# Nanobody mutations at the surface of a BMC domain-containing protein

The surface covered by the nanobody (VHH) spanned a helix and neighboring strands of its target, a BMC domain-containing protein from Bacillota, and mixed hydrophobic with charged side chains. Everything said here about binding derives from computed structures, with neither poses nor outcomes measured.

Target sequence: MKGTALGLIETVGLTAAVTALDAACKTADVTLVGYEKVIGAGKAVSVAIQVVGEVAAVQAAVNAGAAAGGRVGKVLAARVIPRPHEEVDQLIKKFEKNLKKEEKKEE

Starting nanobody: EVQLVESGGGLVQAGGSLRLFCAASGFTVSDRLMAWLRQAPGKRREWVALIFSDGDTAYADSVKDRFTISRDNAKNTVSLQMNSLKPEDTAIYFCARDKFSPNSLWGQGTQVTVSS

In silico complex, binder last:
Amino acid sequence: MKGTALGLIETVGLTAAVTALDAACKTADVTLVGYEKVIGAGKAVSVAIQVVGEVAAVQAAVNAGAAAGGRVGKVLAARVIPRPHEEVDQLIKKFEKNLKKEEKKEE
Amino acid sequence: EVQLVESGGGLVQAGGSLRLFCAASGFTVSDRLMAWLRQAPGKRREWVALIFSDGDTAYADSVKDRFTISRDNAKNTVSLQMNSLKPEDTAIYFCARDKFSPNSLWGQGTQVTVSS
Repeated sequence: MKGTALGLIETVGLTAAVTALDAACKTADVTLVGYEKVIGAGKAVSVAIQVVGEVAAVQAAVNAGAAAGGRVGKVLAARVIPRPHEEVDQLIKKFEKNLKKEEKKEE
Repeated sequence: EVQLVESGGGLVQAGGSLRLFCAASGFTVSDRLMAWLRQAPGKRREWVALIFSDGDTAYADSVKDRFTISRDNAKNTVSLQMNSLKPEDTAIYFCARDKFSPNSLWGQGTQVTVSS
């Protein structure tokens, strides 16, 4: 995937994160590859979503996602990493593995 | 064969409740991001509720505190409990796997109509 960039949006709470993610995906051709959350003391949860796509698409998606997330909650960070595809591919593989191989499941 | 089949839609009066079911085959619902989305006439499809593989849930502001997404791993189903229904909730409701991915899987949808 040449020209692949990684976009990150970090919010307070999962609702703001999904709102940002939905806006990002509606704005540009990007794909969710993972999310990370901190289940912390009290009720505050920090959530970082990760999306991938072409650099221009990711820039547009992160801008729109951060704006939408900010309307419903607090956006802590929004970043675009336009790195060479090898580094992004390794991150994507790691995130995709985490998405598919989740916590122990009942079978 | 991998598929999703929604059921439980129907006509309900405003203020009423309805429970939608999504039966999955060919994969395990607890391994995937599962979602309910809806599409009202003349509008774009919008997300309603999500449940992540680790069990975390998220809801659109328009349905927060009224709708509850859950899953039954023994029956391999995802459900959406809808309370305090409003006419604005009238839509075709879709179950989806891996929303936000090119490999997303969607059901055919189930109609929910809320009369005033």

Residues were numbered sequentially along each chain, not by an antibody scheme. Each variant was made from, and compared with, the best design so far, termed the reference. All mutations were in the binder.

## F52Y

F52Y was predicted to diminish binding sharply. Phe52, in CDR2, had rested against target Leu14, Val18 and Tyr35, whereas the tyrosine variant had no reliable pose. The added hydroxyl may have been poorly accommodated in this largely nonpolar patch.

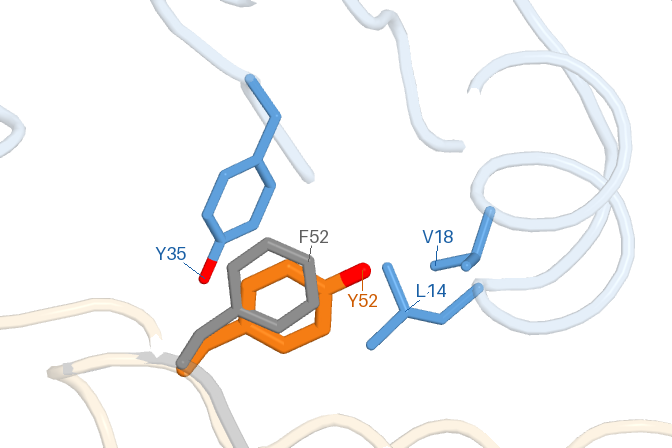
F52Y overlaid on the earlier pose near target Leu14, Val18 and Tyr35, with the old side chain gray, the new one orange and target residues blue. Here and below, any dashes link polar atoms that lie close in one sampled model; only those that persist from model to model count as bonds in the text.

## F52Y + D54S

This pair also came out far behind in the prediction and could not be placed with confidence. Asp54, in CDR2, had formed a hydrogen bond to target Tyr35 and a salt bridge with Lys37. Serine did not rescue Tyr52, and its own effect remained unknown.

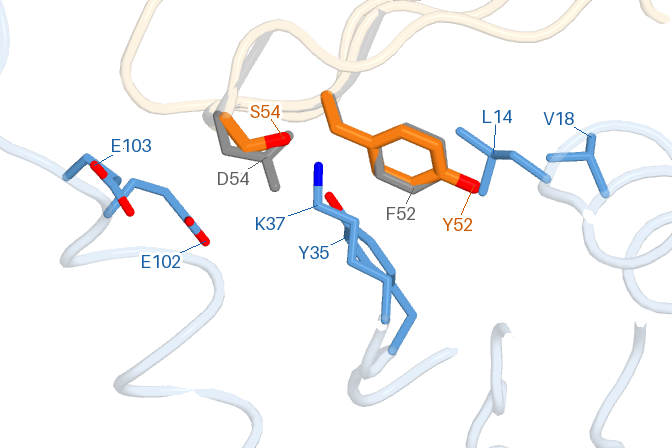
F52Y + D54S overlaid on the earlier pose, with target Leu14, Val18, Tyr35 and Lys37.

## L33F

L33F was predicted to diminish binding. Leu33, in CDR1, had only grazed target Leu32, and the phenylalanine left the pose uncertain. So slight a contact explained little, although the ring may have crowded its neighbors.

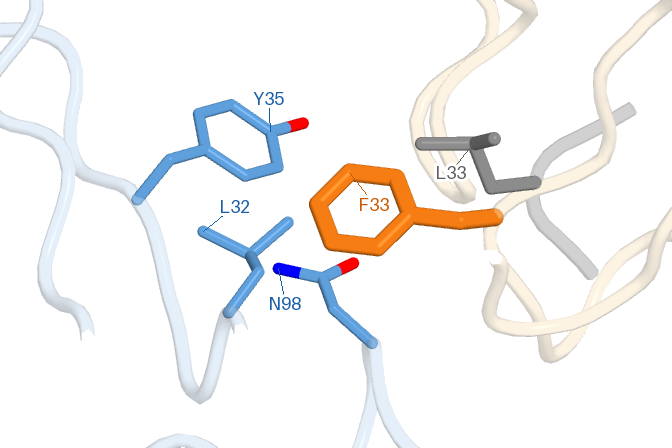
L33F near target Leu32, Tyr35 and Asn98.

## F52M

Predicted binding was essentially unchanged by F52M. Methionine kept the contacts with target Leu14 and Tyr35 but lost Val18, which binder Phe100 picked up as the pose shifted. A flexible nonpolar side chain thus appeared acceptable where tyrosine had not, but the starting design remained the reference.

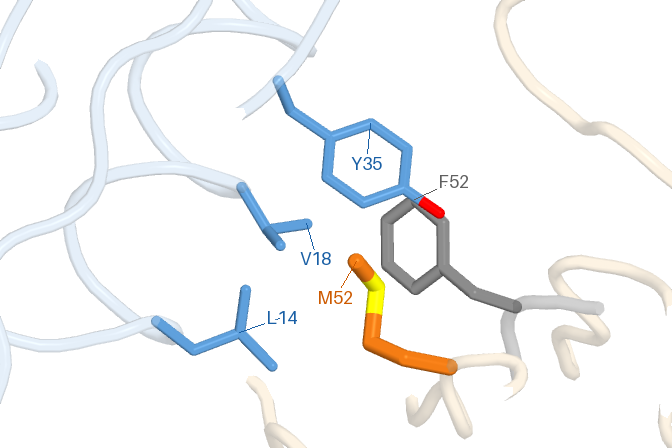
F52M beside target Leu14, Val18 and Tyr35.

## D54N + D56G

Together, D54N and D56G were predicted to diminish binding greatly, and no dependable pose emerged. Both CDR2 aspartates had paired with target Lys37, and Asp56 had also lain against Leu14. Removing all of this negative charge was a plausible cause, though glycine may also have loosened the loop.

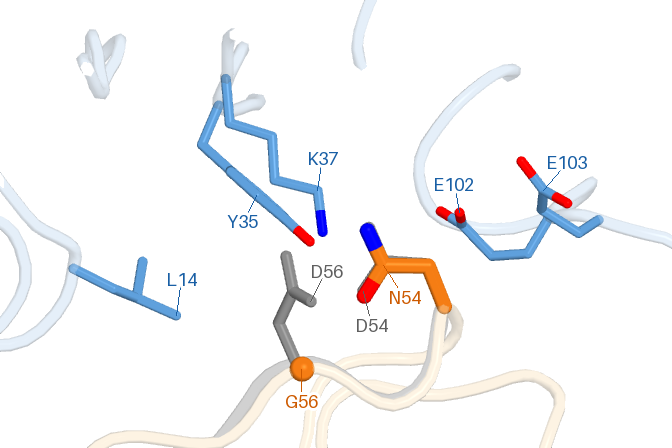
D54N + D56G overlaid on the earlier pose, with target Leu14, Tyr35 and Lys37.

## T57Y + F100M

The prediction put T57Y + F100M far behind, with its placement unresolved. Thr57, in CDR2, had scarcely reached target Leu14. Phe100, in CDR3, had packed against target Leu21, Asp22, Cys25 and Leu32 and shared a backbone hydrogen bond with Leu32. Loss of that ring seemed the likelier cause, but neither mutation was tested alone.

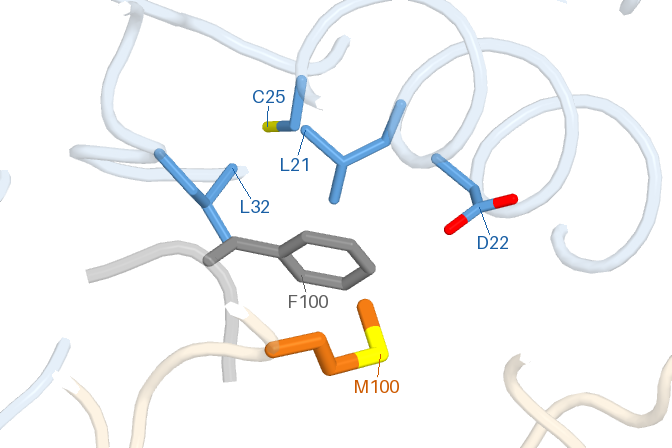
F100M overlaid on the earlier pose among target Leu21, Asp22, Cys25 and Leu32.

## A58E

A large drop in binding was predicted for A58E. The methyl group of Ala58, in CDR2, had sat against target Leu14, and glutamate yielded no credible pose. A longer, charged side chain probably fitted badly against this hydrophobic surface.

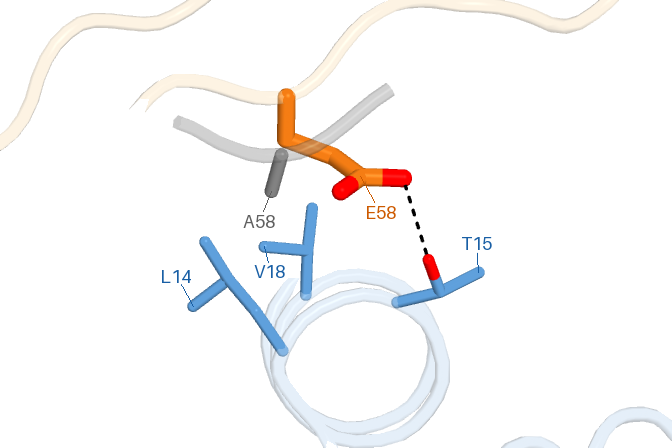
A58E near target Leu14, Thr15 and Val18.

## F100Y

F100Y was predicted to boost binding and became the reference. Tyrosine preserved the packing and backbone bond of phenylalanine and added a hydrogen bond to target Asp22, while binder Asp31 gained contact with target Lys101. Unlike at position 52, the hydroxyl found an acidic partner, which likely accounted for the gain.

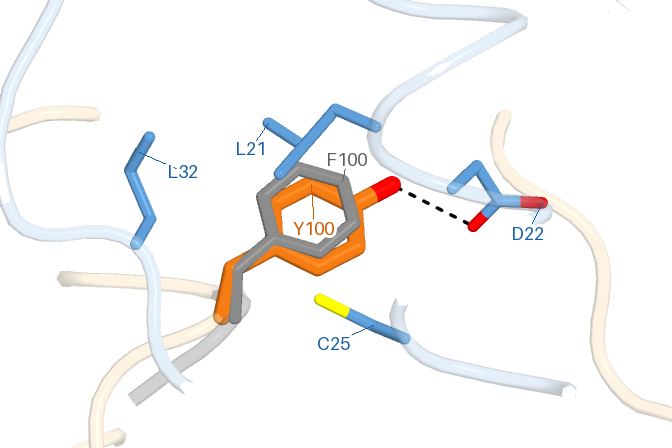
F100Y among target Leu21, Asp22, Cys25 and Leu32.

## Y59R + Y100R

This double mutant fell far behind in the prediction, with no trustworthy pose. Tyr59, in CDR2, had bonded to target Thr15 through its backbone, while Tyr100 had occupied the site between Leu21 and Leu32. Arginine may have been a poor substitute for that ring despite the nearby target Asp22, although Y59R could also have contributed.

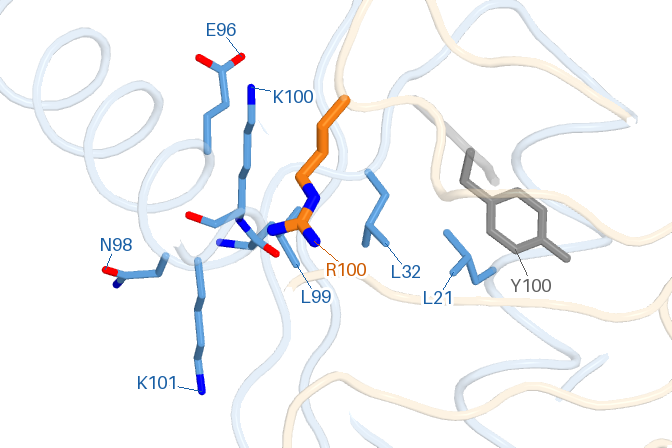
Y100R overlaid on the earlier pose, with target residues including Leu21, Leu32 and Leu99.

## A58S

A58S was predicted to diminish binding markedly. Serine still touched target Leu14 and Val18, as alanine did in the reference, but binder Asp54 lost its hydrogen bond to target Tyr35. These modest changes did not fully explain the drop; taken with A58E, it suggested that polar groups were unwelcome here.

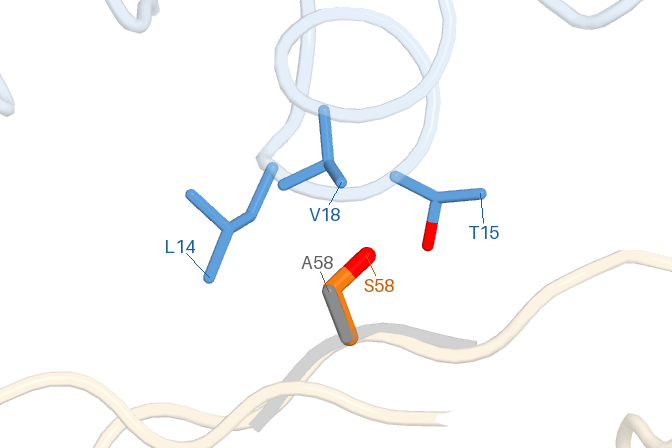
A58S beside target Leu14, Thr15 and Val18.

## D31S + S101R

D31S + S101R came out ahead in the prediction, and both were carried forward. In CDR1, Ser31 kept the backbone bond to target Lys101 and traded packing there for packing and a hydrogen bond with Glu103, which aspartate might have repelled. In CDR3, Ser101 had only brushed target Thr31, whereas Arg101 bonded to the Leu32 backbone and lay along Leu32 and Leu99, despite the like charge of nearby target Lys100. Binder Ser53 also gained contact with target Lys101. Either mutation could have driven the gain.

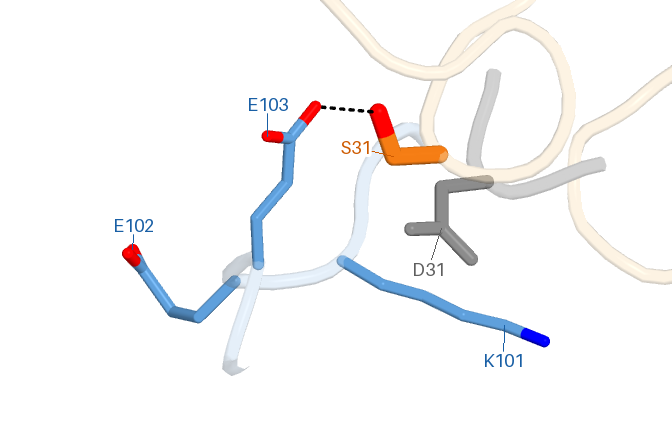
D31S near target Lys101, Glu102 and Glu103.

## T57I

Adding T57I was predicted to boost binding, so it joined the reference. Isoleucine, like threonine, made only marginal contact with target Leu14, so direct packing did not explain the result. Binder Ser53 gained a hydrogen bond to the backbone of target Leu99, possibly reflecting a subtle adjustment of CDR2.

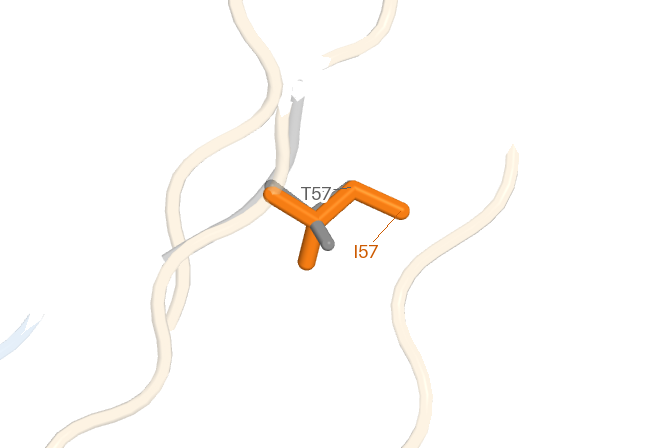
T57I, with no target residue close enough to be drawn.

## Y59I + R101G

With Y59I + R101G, the design came out behind in the prediction. Ile59 retained the backbone bond to target Thr15, but Gly101 gave up the arginine's hydrogen bond and packing and only skimmed target Thr31 and Leu32. Binder Ser53 lost its bond to target Leu99, although Phe52 gained contact with Val18. The contacts pointed to loss of the arginine, without isolating it.

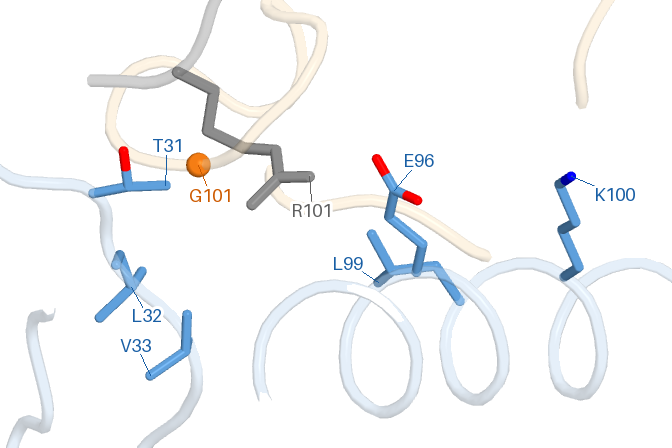
R101G near target Thr31, Leu32, Leu99 and Lys100.

## F52W + Y100H

F52W + Y100H was predicted to diminish binding severely. Trp52 kept target Tyr35 but left Leu14 for Leu32 and Leu99. His100 kept the backbone bond but lost the hydrogen bond to target Asp22 and the packing against Leu32. Binder Arg101 also stopped packing there, and Ser53 lost its bond to target Leu99. Enlarging one ring while shrinking the other apparently disturbed the fit.

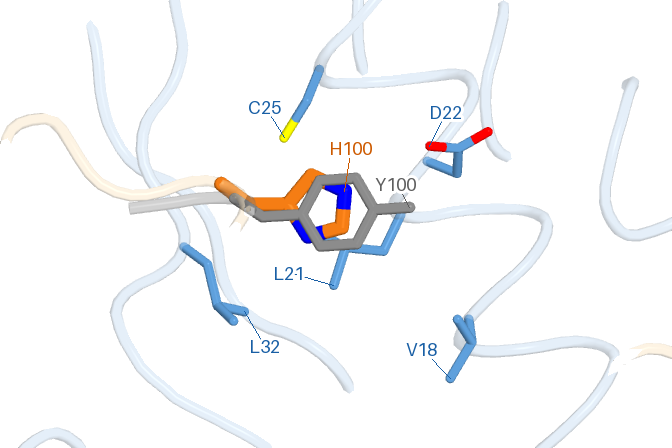
Y100H among target Val18, Leu21, Asp22, Cys25 and Leu32.

## R32H + D54Q

R32H + D54Q came out level in the prediction and was not retained. Histidine removed a like-charge pairing between CDR1 Arg32 and target Lys100. Gln54 kept the hydrogen bond to target Tyr35, packed against it and bonded to the Asn98 backbone. Binder Phe52 and Arg101 gained target Val18 and Thr31, respectively, but Phe52 and Asp56 both lost Leu14, so gains and losses may have canceled.

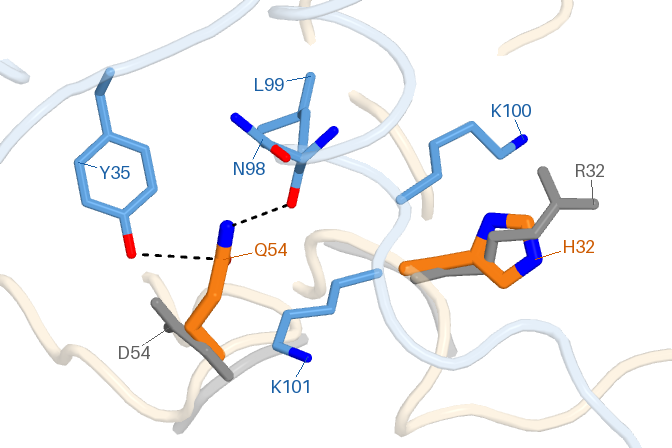
R32H + D54Q with target Tyr35, Asn98, Leu99 and Lys100.

## T28K

T28K had no appreciable effect on predicted binding, and the reference stood. Thr28, in CDR1, had been just within reach of target Glu103, but lysine formed no stable contact despite its complementary charge. Binder Ser53 lost its bond to target Leu99, suggesting that this bond was dispensable.

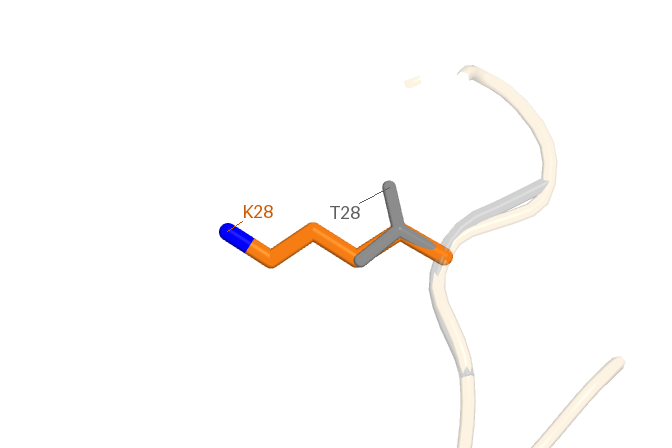
T28K, with the old binder overlaid on the new pose and no target residue near enough to be drawn.

## D54Q + K99P

The prediction placed D54Q + K99P ahead, making it the reference. Gln54 exchanged the aspartate's hydrogen bond to target Tyr35 for packing on that ring and a bond to the Asn98 backbone. Binder Phe52 gained target Val18, and Arg101 moved its packing from target Leu99 to Thr31. Neither lysine nor proline at binder position 99 made steady contact, but proline may have stiffened CDR3. Since D54Q had given no gain alongside R32H, neither mutation could be credited alone.

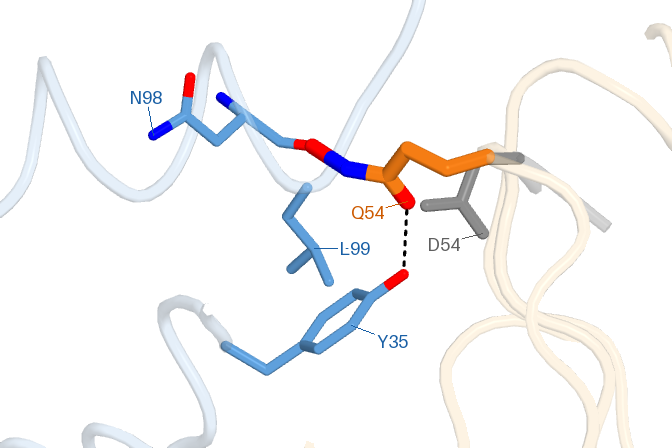
D54Q beside target Tyr35, Asn98 and Leu99.

## P102R

Binding was predicted to stay about the same with P102R, which was not kept. Arginine rested on target Thr31 as the CDR3 proline had, while binder Arg101 switched from Thr31 back to target Leu99. The extra charge found no evident partner.

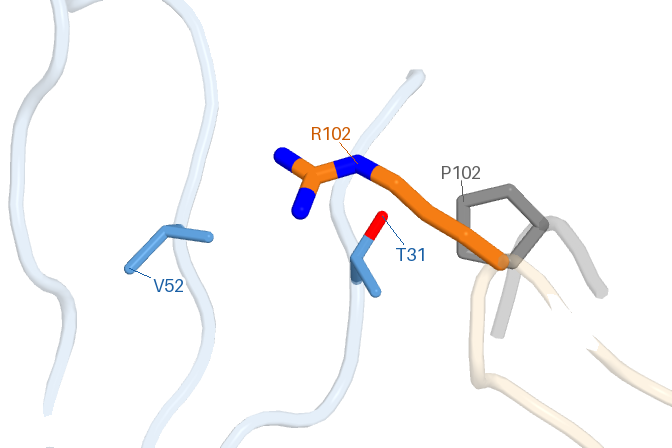
P102R near target Thr31 and Val52.

## The final design and the target's preferences

The best design carried D31S + D54Q + T57I + K99P + F100Y + S101R. It came out far ahead of the starting nanobody in the prediction, with a confidently modeled interface.

Final nanobody: EVQLVESGGGLVQAGGSLRLFCAASGFTVSSRLMAWLRQAPGKRREWVALIFSQGDIAYADSVKDRFTISRDNAKNTVSLQMNSLKPEDTAIYFCARDPYRPNSLWGQGTQVTVSS

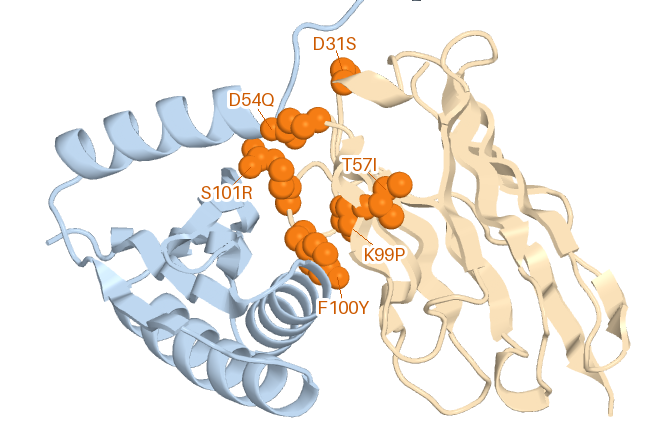
The final complex, with the target pale blue, the binder pale orange and side chains that differ from the start as orange spheres.

The predictions favored nonpolar side chains over target Leu14 and Val18: phenylalanine or methionine at binder position 52 and alanine at 58, with Trp47 and Leu50 also covering Val18. At binder position 100 they favored tyrosine, whose ring packed among target Leu21, Cys25 and Leu32 while its hydroxyl could reach Asp22.

Around this core, the preferred design used long side chains able to both pack and hydrogen-bond. Binder Arg101 engaged the backbone of target Leu32 and formed a salt bridge with Glu96, and Gln54 reached the Asn98 backbone. Binder Asp56 kept a negative charge against target Lys37. Isoleucine at binder position 57 was favored for less obvious reasons, and Ser31 and Pro99 only within pairs.

The predictions argued against tyrosine at binder position 52, polar or charged residues at 58 and phenylalanine at 33. On the weaker evidence of double mutants, they also disfavored removing both CDR2 aspartates, shortening Arg101 to glycine, or giving up the six-membered aromatic ring at position 100.